Recognizing an aromatic surface bordered by arginines on a WYL domain-containing protein

This site on a WYL domain-containing protein from Nitrospirota mixes exposed aromatic rings with positively charged arginines. A binder has to cover the rings with nonpolar surface while leaving the charges either solvated or paired. The structures and binding effects described here are all model predictions, and experiments might show something different.

Target sequence: MVTSYDIWQVVTNAIQETKIVMLSYRKQNGEIVSHQVVPIDILVRMRTDGRRVEYLFGHRLDFPFRERGGRTERSFLLEKILAIRATEHRFHPTEYVDLTSTQPRWFIPRKWAEQIKKVA

Starting minibinder, 80 residues: NKLEKFEKMLRYMYKQVQRRLEAAIASGEESNANGDDYYDDDDDDDDAAAKAYSRNRVKYALAQLDFLDYMLEEVERQKQ

Predicted complex (target, then binder):
């Protein structure tokens, strides 16, 4: 694996800049697919076998019309992301997270509350 | 310049995670080892379904610190 470093930098910047990302993902069956994703955070966990794993947590936007069942939240293993880039398209964080919460515990720092004030 | 800004961000994150770890310990949340503190890999077609993540704040913070250590080592390697 080219290190998670490059993927992590792209994700971090996209979160901070509220940009939708396009990623290529290797599924378990070996198929490579592309997704448009609203990046929300990086999740880091220790599996029971002691390995550290990282996920991109976000909302997948490119569901077939009737297939998503109302839920768009997805976790993508960073090790299965083959390529990722920030697009020119931005998202509005209030569509995906409740910014009135008093204590979001983000791993990736962001200034979303302040950024939505700039729209005014 | 970009590398320096990235390093600063990682060190800021490290301090924030350390504060959360200390708060979790102070609140009496020990490594009460368990309670569904793992996540399965996504094995679906093009779905990486959201999974419950560990609610044990101590284990979560420790994993984050381990990751941040790795990233800071990569920053040092990039400075070569």
């Amino acid at each position: 694996m080219v290190t998670s470093y490059d993927i992590w930098q792209v994700v971090t910047n996209a979160i901070q800049e509220t940009k939708i990302v396009m990623l290529s993902y290797r599924k378990q069956n070996g198929e490579i697919v592309s997704h448009q994703v609203v990046p929300i955070d990086i999740l880091v966990r220790m599996r029971t076998d002691g390995r550290r794993v990282e996920y991109l947590f976000g909302h997948r936007l490119d569901f077939p019309f009737r297939e998503r069942g109302g839920r768009t939240e997805r976790s993508f293993l960073l090790e299965k992301i083959l390529a990722i880039r920030a697009t020119e398209h931005r998202f509005h964080p209030t569509e995906y997270v409740d910014l009135t919460s008093t204590q979001p515990r983000w791993f990736i720092p962001r200034k979303w509350a302040e950024q939505i004030k700039k729209v005014a | 310049n970009k590398l320096e800004k990235f390093e600063k961000m990682l060190r800021y994150m490290y301090k924030q995670v350390q504060r959360r770890l200390e708060a979790a310990i102070a609140s009496g949340e020990e490594s009460n080892a368990n309670g569904d503190d793992y996540y399965d890999d996504d094995d679906d077609d093009d779905d990486a379904a959201a999974k419950a993540y560990s609610r044990n704040r101590v284990k979560y913070a420790l994993a984050q610190l381990d990751f941040l250590d790795y990233m800071l080592e990569e920053v040092e390697r990039q400075k070569q």

The binder has two helices joined by a long acidic loop. In its first helix, Phe6, Met9, Leu10 and Met13 gather around target Trp8. In its second, Gln64, Phe67 and Leu68 meet target Phe107. Edits and unlabeled residues belong to the binder. Each trial starts from the working design, the best one so far, and is judged against it.

Trial 1 makes the loop edits Y38W and A49R and is computed to be neutral. Tyr38 rests on target Thr48, whereas tryptophan lies against target Arg45. Arg49 brings a like charge near target Arg71, which may offset any benefit of the larger ring.

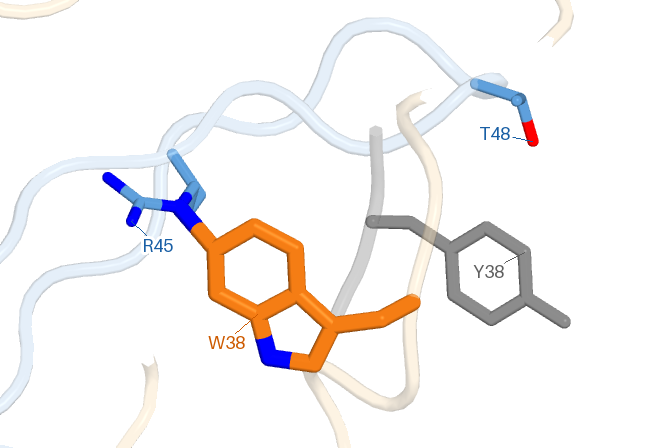
Y38W near target Arg45 and Thr48, with the old side chain gray, the new one orange and target residues blue. These views use one predicted model apiece and draw its polar contacts as dashes; some don't hold up in repeat predictions, and the text doesn't count them.

Trial 2, Y39E with D66S, leaves expected binding about the same. Position 39 gives up its contacts with target Arg45 and Tyr55, and serine replaces the salt bridge to target Arg52 with a hydrogen bond. A new bridge from Asp40 to target Arg45 may compensate.

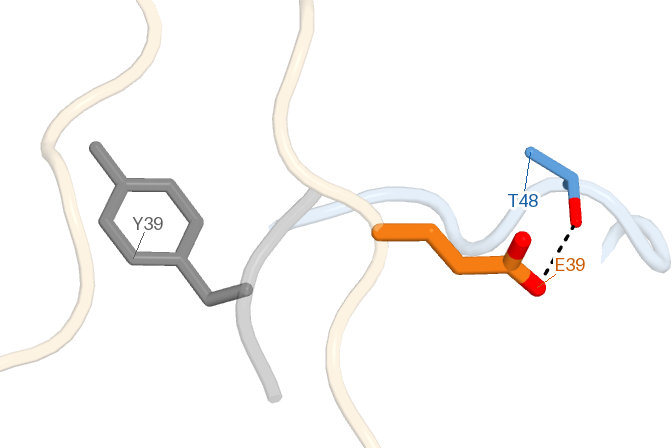
Y39E and target Thr48, with the old binder laid onto the new pose.

Pairing Y39E with A50Q in trial 3 is also computed to be neutral. Asp40 again pairs with target Arg45 as the tyrosine contacts disappear, and Gln50 settles against target Phe57, which alanine only grazes. The loop seems able to trade one contact for another.

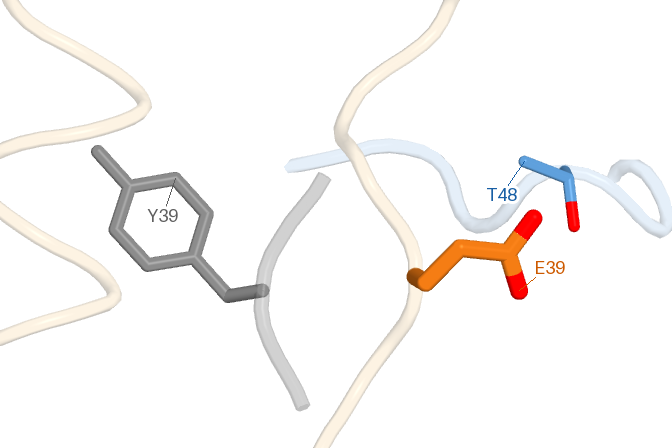
Y39E beside target Thr48, with the old binder superimposed on the new pose.

With R20M and D42E, trial 4 is expected to be a weaker binder. In the first helix, Met20 still lies against target Arg105, but it cannot donate arginine's hydrogen bond to the backbone of target Trp106. Position 42 has little contact either way, so that lost bond is the likelier cause.

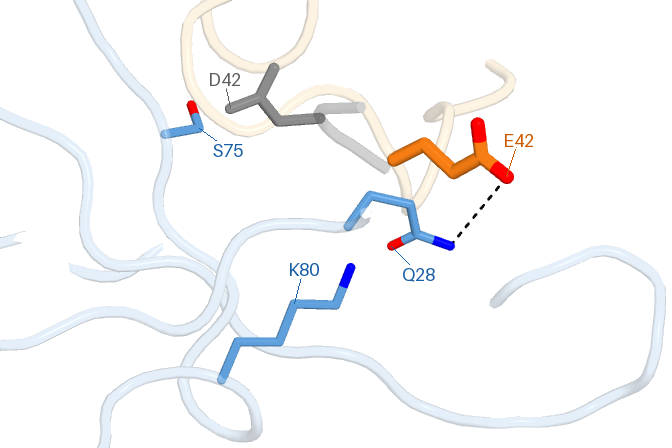
D42E with target Gln28, Ser75 and Lys80.

Trial 5 combines A48F with L68H and is computed to be strongly unfavorable. No reliable pose emerges, so the new contacts are unknown. Polar histidine may be a poor substitute for leucine against target Phe107, or phenylalanine may crowd the loop where alanine skims target Glu73 and Arg74.

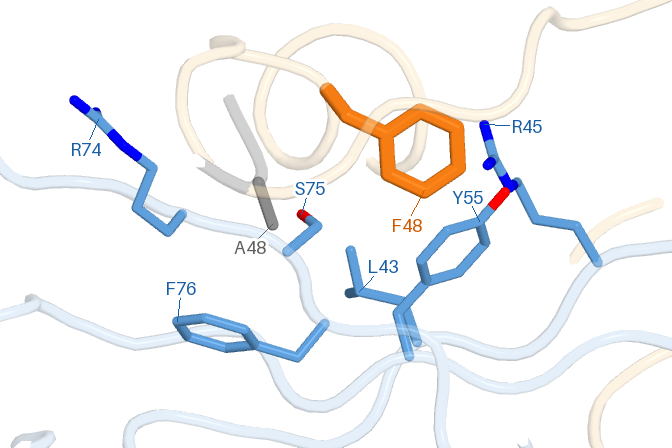
A48F laid onto the earlier pose, with target Leu43, Arg45, Tyr55, Arg74, Ser75 and Phe76.

In trial 6, A48V and Q64Y make little difference to predicted binding. Val48 meets target Leu43, Tyr55 and Ser75, while Tyr64 extends to target Trp8 and hydrogen-bonds to the backbone of target Ile42. However, the pose shifts, and Phe67 and Leu68 leave target Phe107, perhaps canceling the gains.

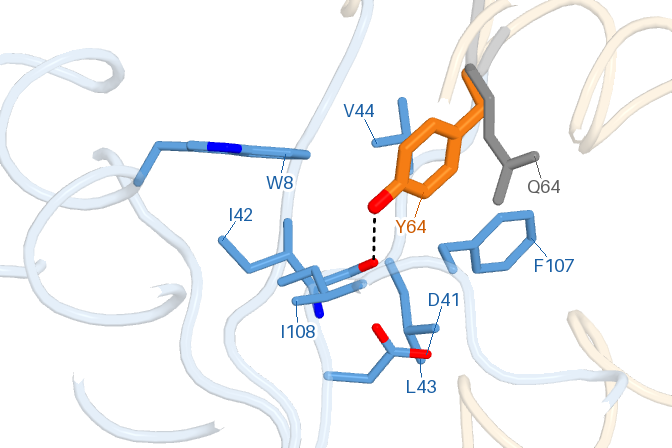
Q64Y among target Trp8, Ile42, Leu43, Val44 and Phe107.

Trial 7 introduces A33P and Q78R and is expected to be a stronger binder. Position 33 makes no steady contact before or after, and Arg78, near the end of the second helix, lies on target Tyr5 as glutamine does. These contacts do not explain the gain, though proline may restrain the loop, where Lys51 now pairs with target Glu73. Both edits enter the working design, until now unchanged.

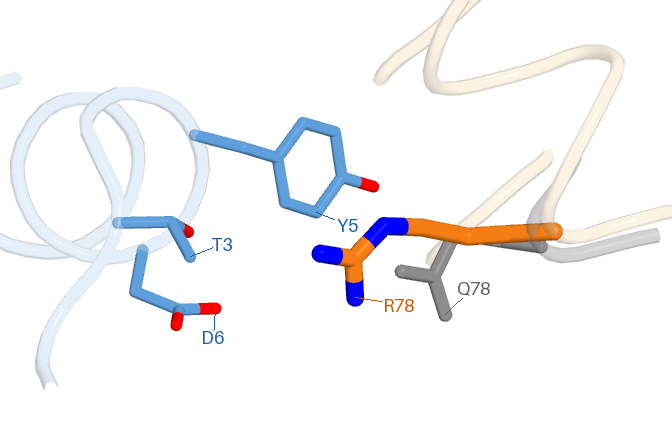
Q78R with target Thr3, Tyr5 and Asp6.

K2E, F6A and Y38M, in trial 8, are computed to be favorable. Ala6 keeps contact with target Tyr5 and Trp8 but releases target Gln9, which Glu2 just brushes; Met38 has no steady partner. The pose shifts, bringing Tyr12 onto target Pro109, Val75 onto target Tyr5, and Arg78 into a hydrogen bond with target Thr3. Removing the bulky ring plausibly lets the helices seat better, although no edit is isolated. All three are carried forward.

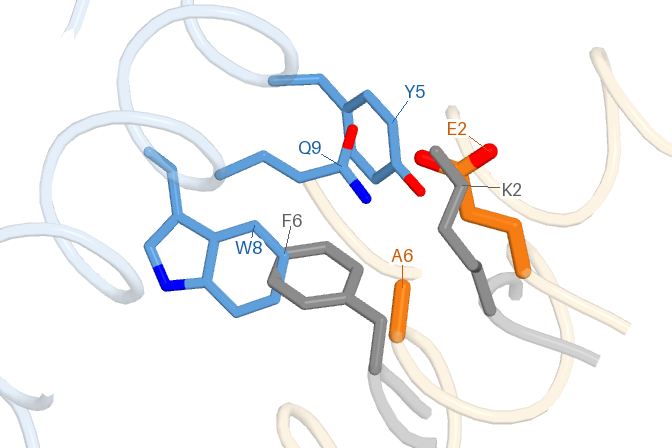
F6A and K2E with target Tyr5, Trp8 and Gln9.

Trial 9, with L10T, Y39F and R78H, is expected to be a weaker binder. Thr10 scarcely reaches target Trp8, and Ala6 and Met9 lose that ring too. His78 stays on target Tyr5 but lacks arginine's hydrogen bond to target Thr3 and salt bridge to target Asp6. Either set of losses could outweigh the contact Phe39 gains with target Arg45.

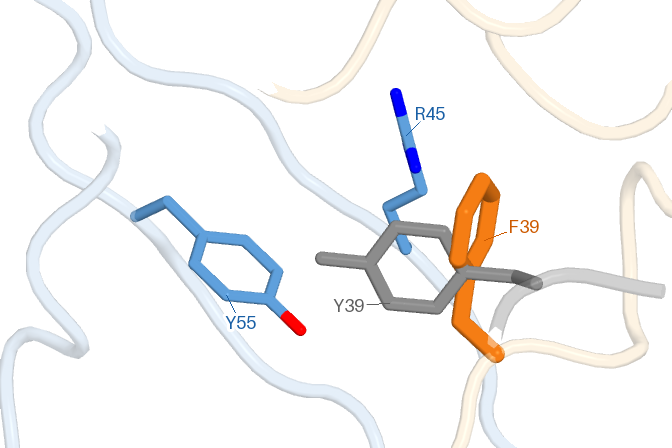
Y39F with target Arg45 and Tyr55.

For trial 10, D37K, Y39F and D66V are computed to be neutral. Lys37 stays free, and Val66 touches target Arg52 without aspartate's salt bridge. In the shifted pose, closer packing of Phe39 against target Arg45 and Tyr55 may make up the difference.

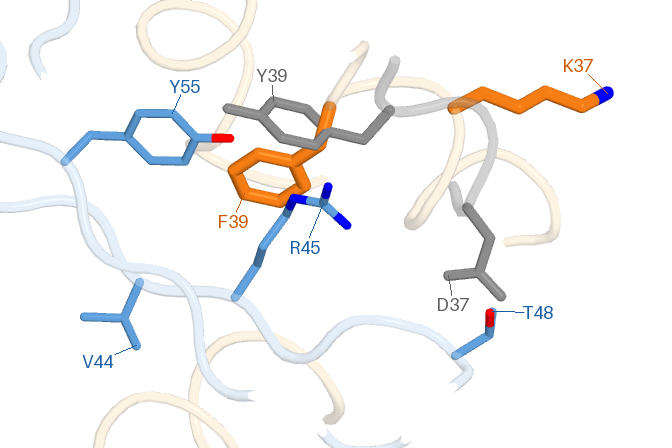
Y39F and D37K with target Val44, Arg45, Thr48 and Tyr55.

Trial 11 makes D47Q and Y70D, with no clear change in expected binding. Gln47 only skims the target. Position 70 exchanges ring packing on target Arg52 for a salt bridge, suggesting that either way of meeting this arginine serves.

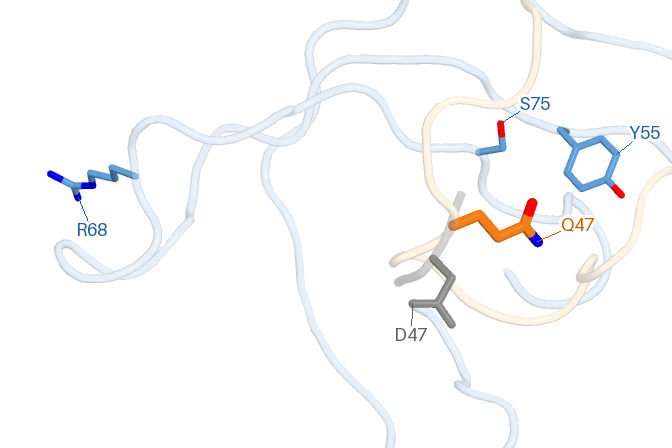
D47Q with target Tyr55, Arg68 and Ser75.

R20K, D37Y and F67V together are computed to be unfavorable in trial 12. Lys20 loses the hydrogen bond to the backbone of target Trp106, and the smaller Val67 no longer reaches target Phe107. The pose shifts, and Ala6 and Met9 leave target Trp8, although Tyr37 gains target Phe57 and Ser75. Positive charge alone appears not to reproduce the contacts of Arg20.

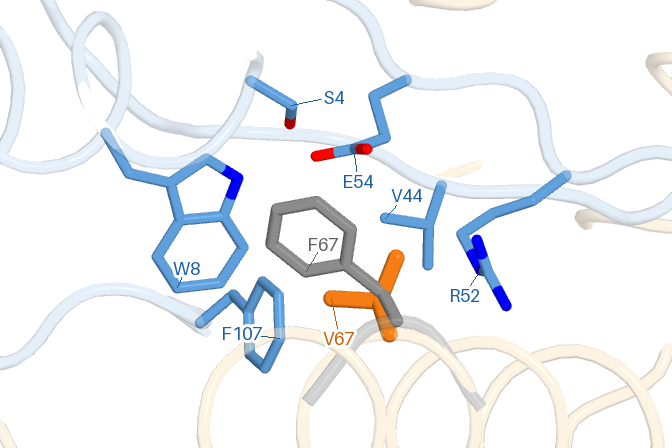
F67V among target Trp8, Val44, Arg52, Glu54 and Phe107.

Trial 13, Y39L with K51Q, is expected to bind about as well as the working design. Leu39 gains a backbone hydrogen bond with target Arg45, and Gln51 grazes target Leu43 and Phe57. Such bonds may add little in an exposed loop, where water competes for them.

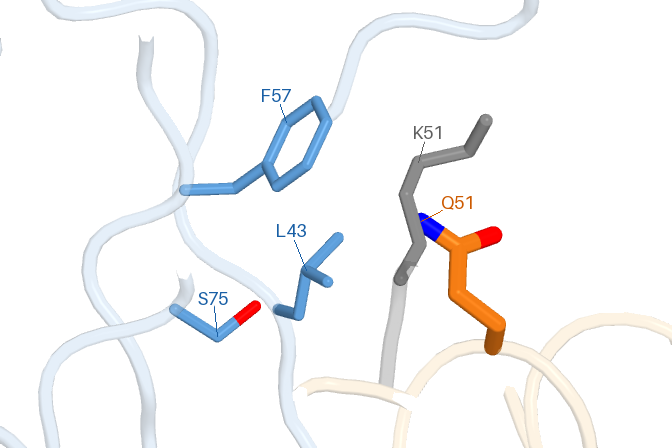
K51Q with target Leu43, Phe57 and Ser75.

In trial 14, D43E, R57G and Y60R are computed to be neutral. None of the new residues holds a steady contact. Removing Arg57 relieves a like-charge approach to target Arg105, but Glu43 loses the salt bridge to target Lys80, so the effects may cancel.

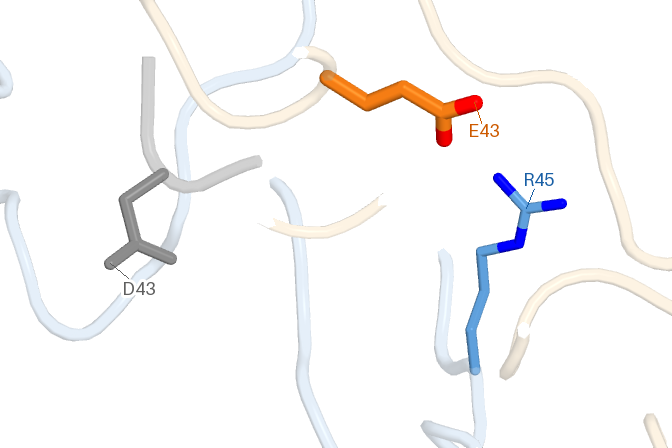
D43E and target Arg45, with the old binder laid onto the new pose.

Y39S, D46A and A52Y leave predicted binding essentially unchanged in trial 15. As the pose shifts, Ser39 makes a backbone hydrogen bond with target Tyr55, Ala46 meets target Arg71, and Tyr52 covers target Leu43 and Val44. The cost of ordering the loop may absorb these gains.

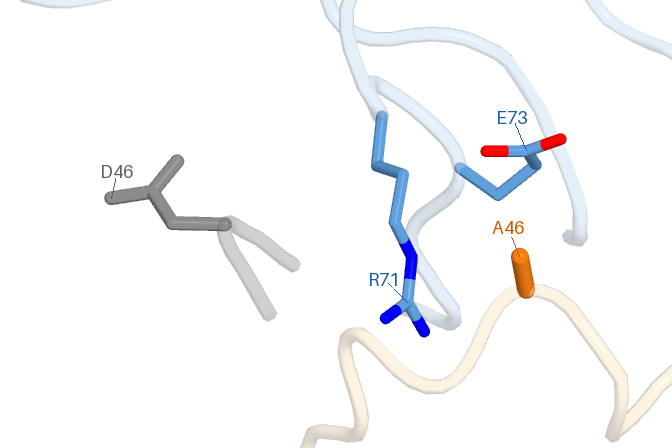
D46A with target Arg71 and Glu73, the old binder superimposed on the new pose.

Trial 16 pairs Y39F with F67W and is computed to be neutral. Phe39 rests on target Arg45. Trp67 keeps target Phe107, reaches target Trp8 and hydrogen-bonds to target Glu54, but both it and Asp66 lose packing on target Arg52. The larger ring seems to make an even exchange.

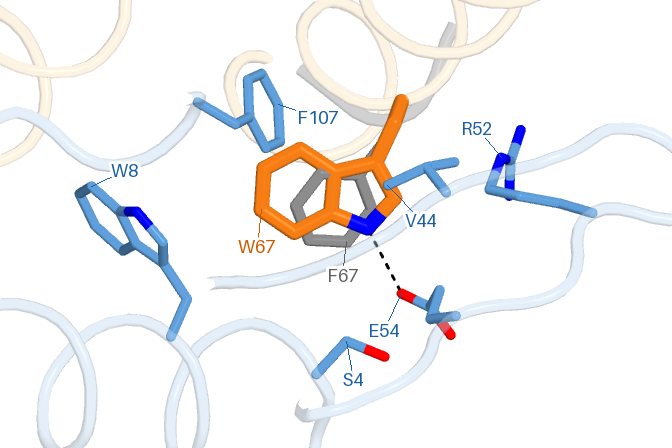
F67W among target Trp8, Val44, Arg52, Glu54 and Phe107.

With L10V, D37S and D46E, trial 17 is expected to be neither a stronger nor a weaker binder. The edited loop residues have no steady partners. Val10 maintains the packing on target Trp8 that similarly sized threonine loses, suggesting that nonpolar character matters more here than length.

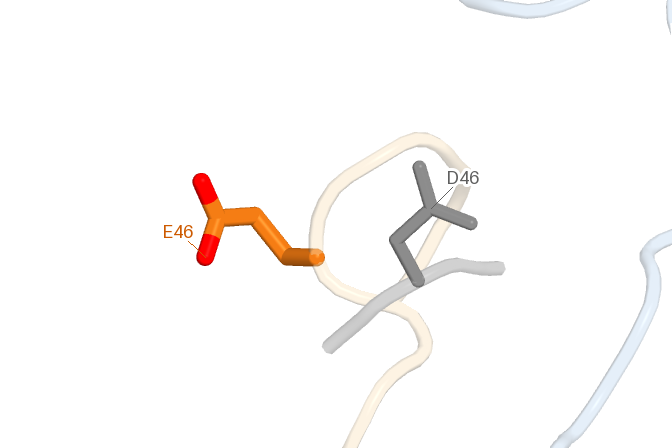
D46E, with the old binder laid onto the new pose and no target residue near enough to draw.

Trial 18 makes A6F, S31P and R78Q and is expected to be a much weaker binder. Phe6 regains target Gln9, while Tyr12 leaves target Pro109. Gln78 keeps target Tyr5 but loses the polar links to target Thr3 and Asp6, and position 31 remains out of contact. Undoing two earlier edits probably explains the decline, though the proline may contribute.

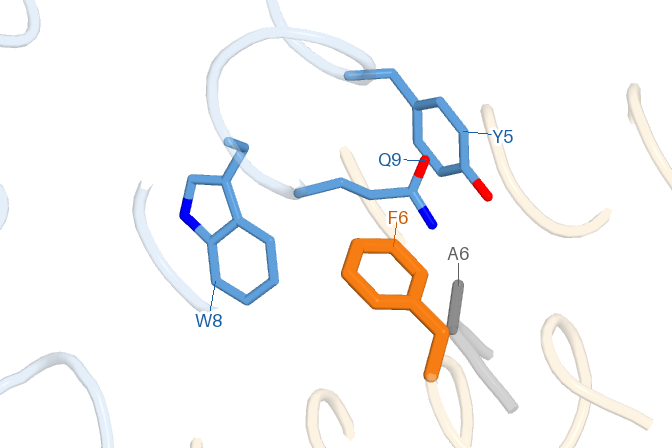
A6F with target Tyr5, Trp8 and Gln9.

The best design overall is that of trial 8, carrying K2E, F6A, A33P, Y38M and Q78R. It is expected to be a much stronger binder than the start, and its interface is modeled with confidence.

Final sequence: NELEKAEKMLRYMYKQVQRRLEAAIASGEESNPNGDDMYDDDDDDDDAAAKAYSRNRVKYALAQLDFLDYMLEEVERRKQ

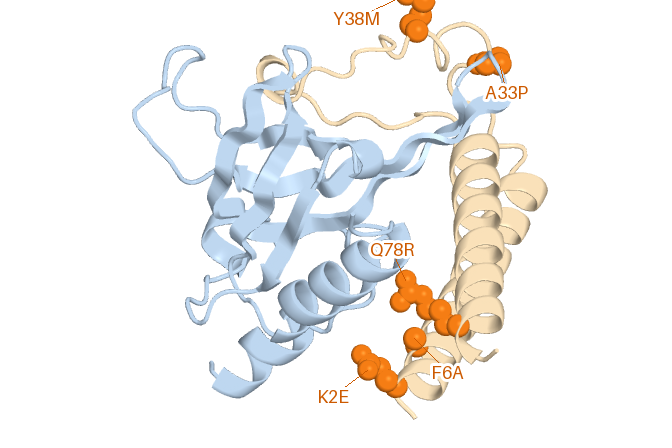
The final complex, with the target pale blue, the binder pale orange and side chains that differ from the start as orange spheres.

The predictions favor an interface carried by the helices, with nonpolar Met9, Leu10, Met13 and Met71 around target Trp8, and Val17, Leu68 and an aromatic residue at 67 against target Phe107. They favor a small residue at 6 and arginines at the edges, Arg20 reaching the backbone of target Trp106 and Arg78 reaching target Thr3 and Asp6. Because the edits come in groups, each preference is an inference. Polar replacements at 10 or 68, a small side chain at 67 and loss of either arginine all accompany weaker predicted binding and are best avoided, while extra loop contacts seldom bring a computed gain.